# A minibinder against dienelactone hydrolase

The target, dienelactone hydrolase from Paracoccaceae: MAHILLFHSVLGLRPVEHGLADKWRAAGHKVTLPDLFDGRTAETYDDGFAILRDITLDEVSARALKGAGEVPTDSVLAGVSMGAGMASRAWETLPEAKGILFLAGPAPWVSHAAGTPVQMHAAKPEPFDEESVFEDWEADNPGARLDVFRYEDVGHYFLDESLPDYGAEADRLCRERCLAFLSAL

The starting binder: MLPMRIRIDYNGKRIEILFSRDGFYRLKIFDEDDDKILFRKWLTEDQAEFFLSFFKGHDITIIDE

A model of the two together, with the target as the first chain:
């Protein structure tokens, strides 16, 4: 049993994040899933980035860090896209974090990453990031126990069945890998 | 918030700062005519603004991509 702090994508807190959390709760984990956007959601990435600009990155980051202060210091940090960046920010403040899940792309390493189990899941190709971003990020790994999973023939947020990004097999496999990761911690 | 992509050409170097989907800025420094990365770092917004403050009065190109 782990406590997981899960951060949503730039589209806001939507049914897909609740579905991830509910699956992990059914497996016996506790999940904290803060709403960084105060109930606002978007159906396109452009609209999602507009919400982020309106709230501001500083305020969204502060909300993420507030969530980090309200969970156990050995929690698992998980995040989707923008949320992966928020998980990285939270990780900076939680050197005892038990594991890291970066979904739909990587996020910055922290100085205390060595020894920490990390999974990163992303489409290949990724619409938002050149492949050199993934190569550079993996090369910069300061010693985390990293597993990288790439998924072909899908879009950015391939877990979300409401989007054209969706891929049923990638979704199933990614969720299976996430559960196995969480169970092994 | 800073623009999505900034390019600064300075003293034979190409400096690029890109706002990325994870809410961080990616700094890359190249030689002017070379795609080999000489330096790279992911920055917070405050760090990116601090870095840019050293280039006040220089030509800064905002690229919308």
């Amino acid at each position: 049993m782990a406590h997981i702090l899960l951060f949503h994508s730039v589209l806001g807190l939507r049914p897909v994040e609740h579905g991830l959390a509910d699956k992990w709760r059914a497996a016996g984990h506790k999940v904290t899933l803060p709403d960084l956007f105060d109930g606002r959601t978007a159906e396109t990435y452009d609209d999602g980035f507009a919400i982020l600009r309106d709230i501001t990155l500083d305020e969204v980051s502060a909300r993420a860090l507030k969530g980090a202060g309200e969970v156990p210091t050995d929690s698992v940090l998980a995040g989707v896209s923008m949320g992966a960046g928020m998980a990285s920010r939270a990780w900076e403040t939680l050197p005892e974090a038990k594991g890291i899940l970066f979904l739909a792309g990587p996020a910055p390493w922290v100085s205390h990453a060595a020894g920490t189990p990390v999974q990163m899941h992303a489409a290949k190709p990724e619409p938002f990031d050149e492949e050199s971003v993934f190569e550079d990020w993996e090369a910069d790994n300061p010693g985390a126990r990293l597993d990288v999973f790439r998924y072909e023939d899908v879009g950015h947020y391939f877990l979300d069945e409401s989007l054209p990004d969706y891929g049923a097999e990638a979704d199933r496999l990614c969720r299976e890998r996430c559960l196995a990761f969480l169970s092994a911690l | 918030m800073l623009p999505m992509r900034i390019r600064i050409d300075y003293n034979g170097k190409r400096i690029e700062i890109l706002f990325s989907r994870d809410g961080f800025y990616r700094l890359k420094i190249f030689d002017e005519d070379d795609d080999k990365i000489l330096f790279r770092k992911w920055l917070t917004e405050d760090q990116a603004e601090f870095f840019l403050s050293f280039f006040k009065g220089h030509d800064i190109t905002i690229i919308d991509e």

The site on the target includes a largely hydrophobic helical patch (Tyr45, Phe49, Leu52, Leu57), a stretch from Ser81 to Arg89, a loop bearing Pro106 and Pro108, and an acidic flank from Asp129 to Asp140. All structures and binding effects described here are computed, not measured. Each trial modifies the incumbent, the best design so far.

## The central loop and the acidic flank

Trial 1 changes binder aspartate 22 to leucine. This loop aspartate lightly brushes the target's Ser81, Met82, Gly85, Met86 and Pro106 to Pro108. The leucine form is predicted to grip the target far less tightly and is dropped. No reliable bound arrangement emerges, so the cause is uncertain, but a bulky nonpolar group may fit poorly beside the target's polar backbone.

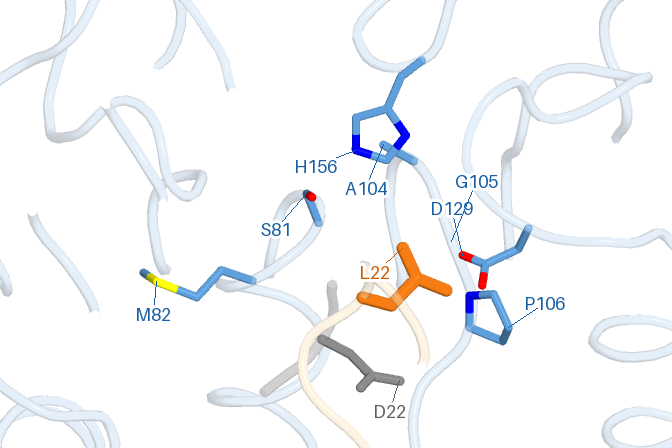
Aspartate 22 to leucine near target Ser81, Met82 and Pro106, with the old side chain gray, the new one orange and target residues blue. Only one of the repeated predictions is pictured each time, with dashes for its possible hydrogen bonds; a bond that most other predictions lack is treated as absent in the text.

Trial 2 changes arginine 40 to lysine in binder strand 4. The arginine rests against target Asp136 and forms a salt bridge with Asp140. One would expect this variant to bind more weakly than the incumbent, which stays. Lysine bridges to Asp136 instead, and binder Trp42 loses target Trp137, although binder Lys28 gains a bridge to target Glu130. Arginine's longer reach probably serves the acidic helix better.

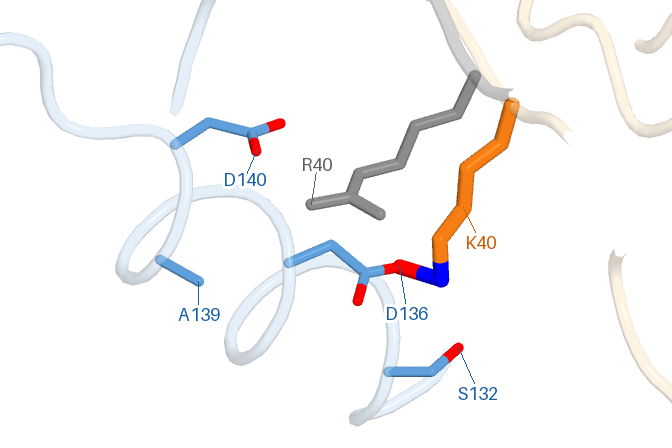
Arginine 40 to lysine, with target Asp136 and Asp140.

Trial 3 combines aspartate 22 to asparagine with glycine 23 to glutamine. Beside the lightly touching aspartate, the glycine in binder strand 3 hydrogen-bonds through its backbone to target Arg89. Predicted binding falls steeply, and the pair is discarded. No dependable complex is modelled. Glutamine may crowd a spot that previously held no side chain, but this trial cannot separate the substitutions.

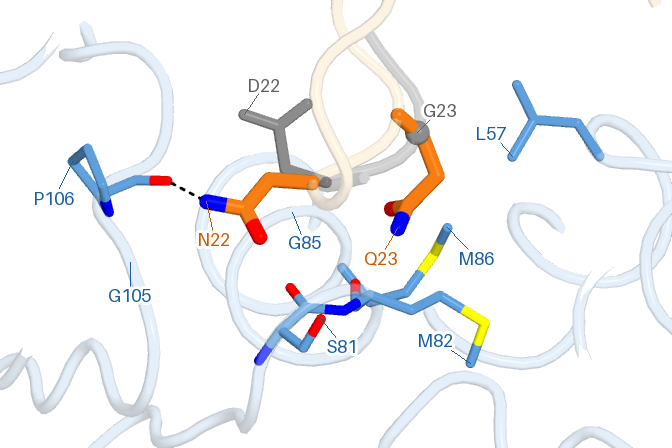
Aspartate 22 to asparagine and glycine 23 to glutamine, with target Met82, Gly85, Met86 and Pro106.

Trial 4 examines arginine 21 to methionine in the binder's loop. The arginine hydrogen-bonds to the backbone of target Ser81 and Pro106, lies against Ser81, Gly105 and Phe128, and pairs with Asp129. Computed binding is enhanced, and the variant becomes the incumbent. Methionine keeps a backbone hydrogen bond to target Met82 and nestles among Tyr45, Phe49, Phe128 and His156. In this version of the loop, a flexible nonpolar chain among aromatic rings apparently outweighs the lost polar contacts.

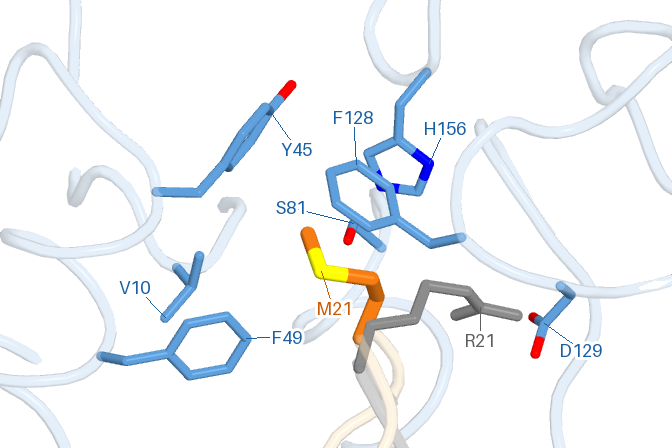
Arginine 21 to methionine, with target Tyr45, Phe49, Phe128, Asp129 and His156.

## Strand 1 and the central loop

Trial 5 changes isoleucine 6 to leucine in binder strand 1, where the isoleucine has no persistent target contact. Predicted binding is essentially preserved, and the incumbent stands. Leucine also stays clear of the target, which probably explains the indifference.

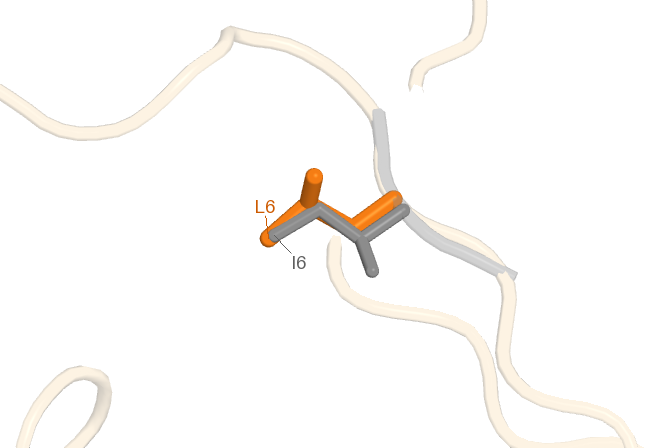
Isoleucine 6 to leucine, with no target residue near enough to draw.

Trial 6 changes aspartate 22 to asparagine alone. The binder's aspartate now grazes target Ser81, Met82, Gly85, Arg89 and Pro106. The asparagine form is modelled as gripping more tightly and is carried forward. It hydrogen-bonds to the backbone of target Pro106, while binder Arg26 shifts its salt bridge from target Asp129 to Asp136. An amide can donate a hydrogen bond to a carbonyl, which neither a carboxylate nor leucine can. This points to glutamine as the liability in trial 3, although position 21 also differed then.

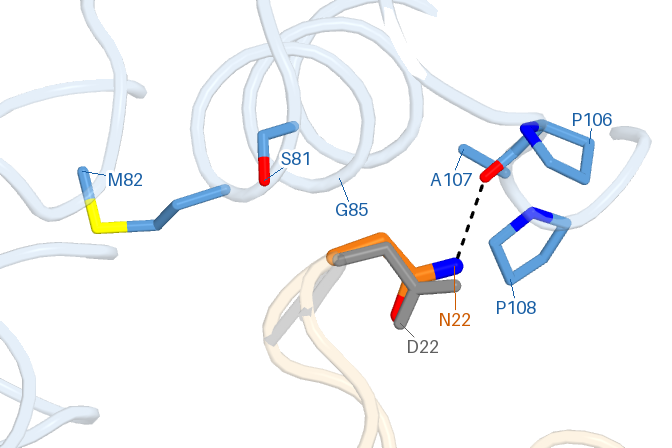
Aspartate 22 to asparagine, with target Gly85, Pro106, Ala107 and Pro108.

Trial 7 returns methionine 21 to arginine, replacing the binder side chain that lies among target Tyr45, Phe49, Phe128 and His156. One would expect this variant to bind about as tightly as the incumbent, so methionine stays. Arginine retains Phe49, Phe128 and the Met82 backbone bond, without regaining its original polar contacts. Methionine's earlier advantage thus seems to depend on its neighbor, showing with Asp22 but not Asn22.

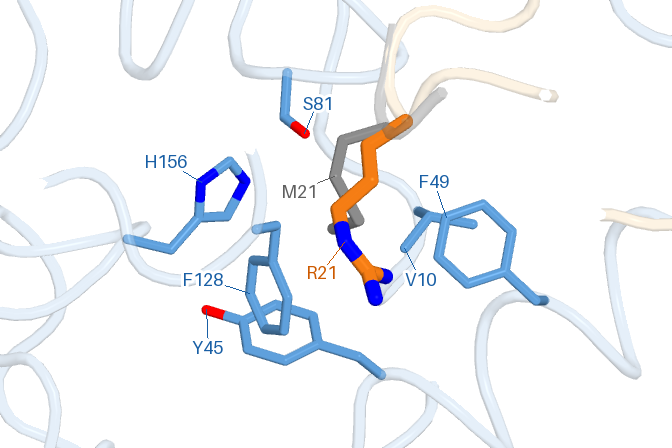
Methionine 21 to arginine, with target Tyr45, Phe49, Phe128 and His156.

## Strand 3 and the hydrophobic patch

Trial 8 changes phenylalanine 24 to methionine in binder strand 3. The ring lies against target Gly85, Arg89 and Pro108. Computed binding goes down, and phenylalanine is kept. Methionine misses Gly85, and binder Gly23 loses its bond to Arg89. New contacts elsewhere, including binder Thr44 with target Arg89, do not compensate. A flat ring probably covers this surface better than a thin chain.

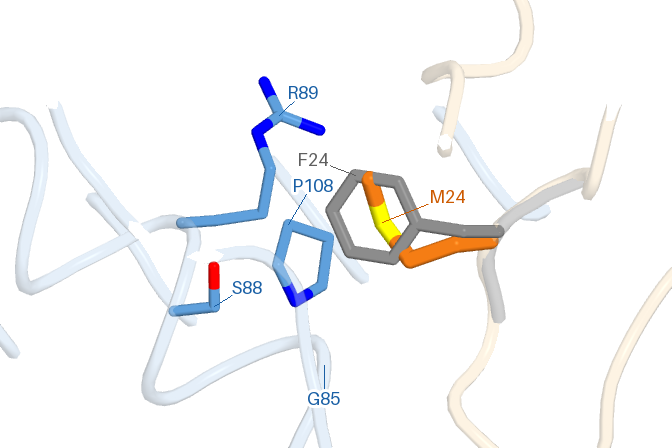
Phenylalanine 24 to methionine, with target Gly85, Ser88, Arg89 and Pro108.

Trial 9 examines methionine 1 to glutamine together with phenylalanine 19 to tyrosine. The binder's terminal methionine touches target Leu52, Arg53 and Leu57, and its strand 2 phenylalanine touches Phe49, Leu52 and Leu57. Predicted binding is diminished, and neither substitution is retained. Glutamine makes no lasting contact, and tyrosine keeps only Phe49. Added polarity plausibly suits this greasy patch poorly, though the share of each change is unknown.

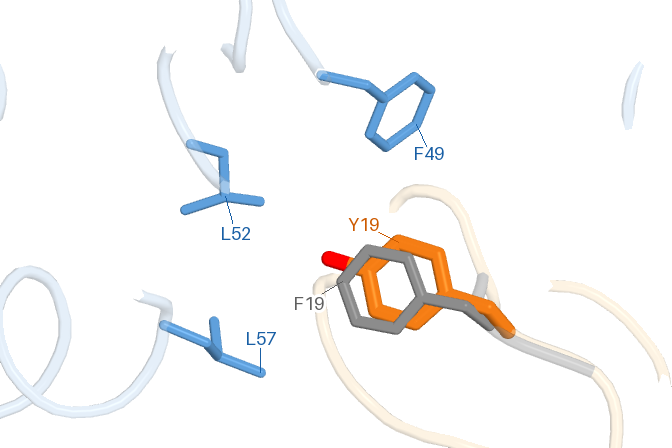
Phenylalanine 19 to tyrosine, with target Phe49, Leu52 and Leu57.

Trial 10 pairs glycine 23 to alanine with lysine 28 to arginine, both in binder strand 3. The glycine's backbone bonds to target Arg89, and the lysine bridges to target Glu130. Modelled binding is enhanced, and the double mutant becomes the incumbent. Both interactions persist and binder Arg26 loses its bridge to target Asp136, so the contacts do not explain the gain. A small methyl might stiffen the backbone, or arginine might engage the glutamate better, but neither is tested alone.

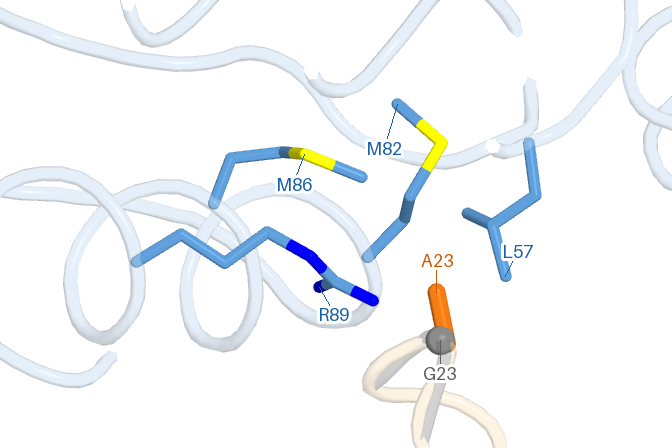
Glycine 23 to alanine, with target Leu57, Met82, Met86 and Arg89.

## The periphery and the phenylalanine contacts

Trial 11 changes glutamate 65 to asparagine at the binder's C-terminus, which has no regular contact with the target. The asparagine form is predicted to grip about as tightly, leaving the incumbent in place. It too makes no contact, so this charge appears unimportant.

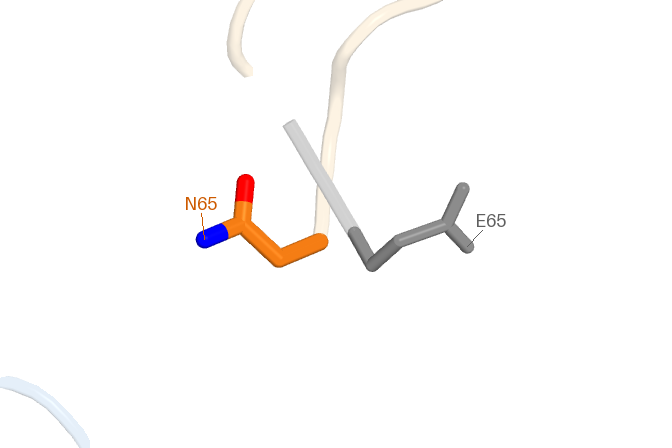
Glutamate 65 to asparagine, with no target residue within drawing range.

Trial 12 changes phenylalanine 19 to leucine, removing the binder ring that meets target Phe49, Leu52 and Leu57. One would expect roughly equal binding from this variant, and it is not adopted. Leucine touches only Phe49, while the backbone of binder Leu2 gains a hydrogen bond to target Arg53. Because tyrosine gives up the same contacts in trial 9, that setback may stem from its hydroxyl or from losing binder Met1.

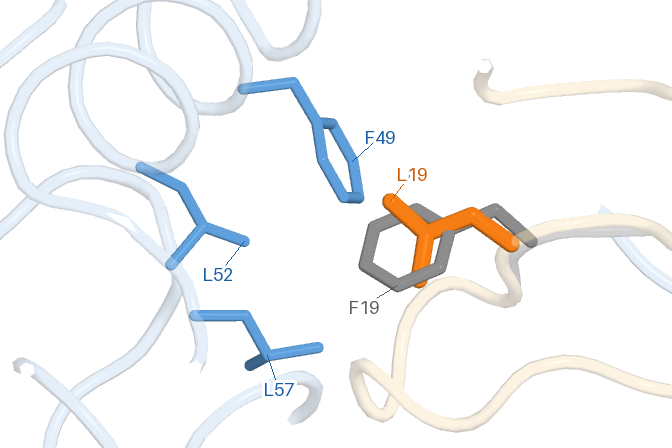
Phenylalanine 19 to leucine, with target Phe49, Leu52 and Leu57.

Trial 13 combines phenylalanine 24 to leucine with glutamate 45 to alanine. The ring covers target Gly85, Arg89 and Pro108, and the glutamate, in the binder's helix, sits near the like charge of target Asp58. Computed binding drops sharply, and the incumbent remains. No trustworthy bound arrangement is found. Losing the ring is a plausible cause, but alanine's effect is not isolated, so any value in relieving the repulsion stays unknown.

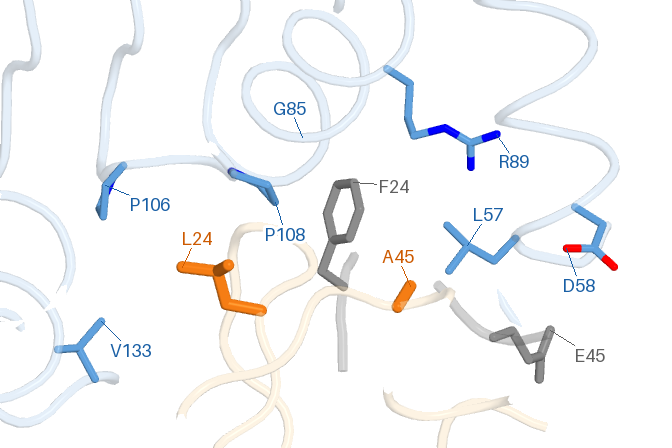
Phenylalanine 24 to leucine and glutamate 45 to alanine, with target Asp58, Gly85, Arg89 and Pro108.

Trial 14 examines phenylalanine 24 to isoleucine, replacing the same binder ring on target Gly85, Arg89 and Pro108. Predicted binding is diminished, and the substitution is set aside. Isoleucine misses Arg89, and binder Met1 slips off target Leu52 and Leu57. As with methionine, hydrophobicity alone seems insufficient without the ring's breadth.

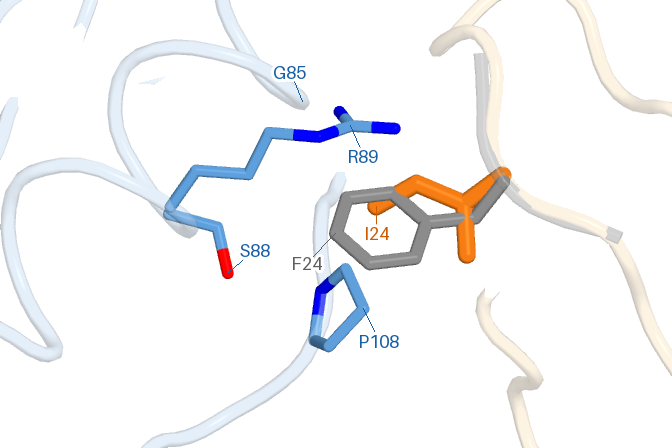
Phenylalanine 24 to isoleucine, with target Gly85, Ser88, Arg89 and Pro108.

Trial 15 changes phenylalanine 54 to lysine at a binder helix position with no sustained target contact. Modelled binding is about preserved, and the incumbent is unchanged. Lysine does not engage the target either, which probably explains why so large a chemical change matters little.

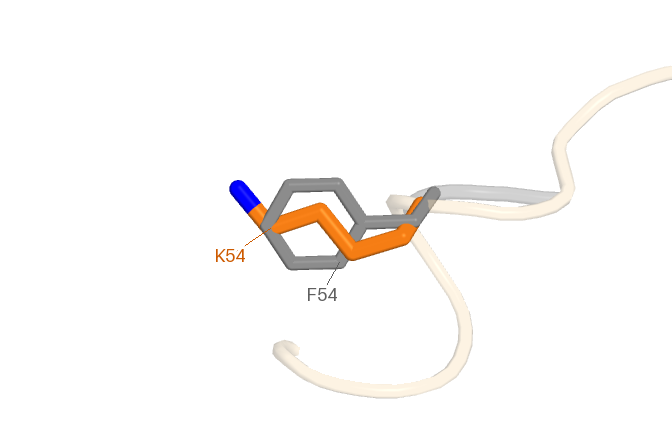
Phenylalanine 54 to lysine, with no target residue close enough to show.

## The interface as a whole

The best design is that of trial 10, carrying Met21, Asn22, Ala23 and Arg28: MLPMRIRIDYNGKRIEILFSMNAFYRLRIFDEDDDKILFRKWLTEDQAEFFLSFFKGHDITIIDE

Its complex is modelled with confidence, and it is predicted to bind far better than the starting binder.

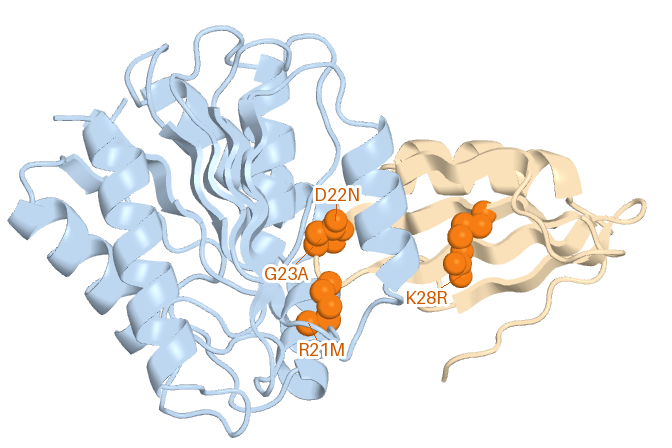
The final complex, with the target pale blue, the binder pale orange and side chains that differ from the start as orange spheres.

The predictions favor an interface centered on binder positions 21 to 24. Position 21 takes a long chain against the target's aromatic rings, with arginine matching methionine once Asn22 is present. Position 22 prefers a small amide that bonds to the backbone of target Pro106. Position 23 appears to need a small residue, and 24 does best with phenylalanine across target Gly85, Arg89 and Pro108.

On either side, the predictions favor nonpolar residues at binder positions 1 and 19 against the hydrophobic patch, and positive charges at 28 and 40 facing the acidic flank, with arginine preferred at 40. The changes to avoid are leucine at 22, probably a long side chain at 23, aliphatic replacements at 24, and polar substitutions at 1 and 19 together. Those tried away from the interface, at 6, 54 and 65, bring no predicted gain.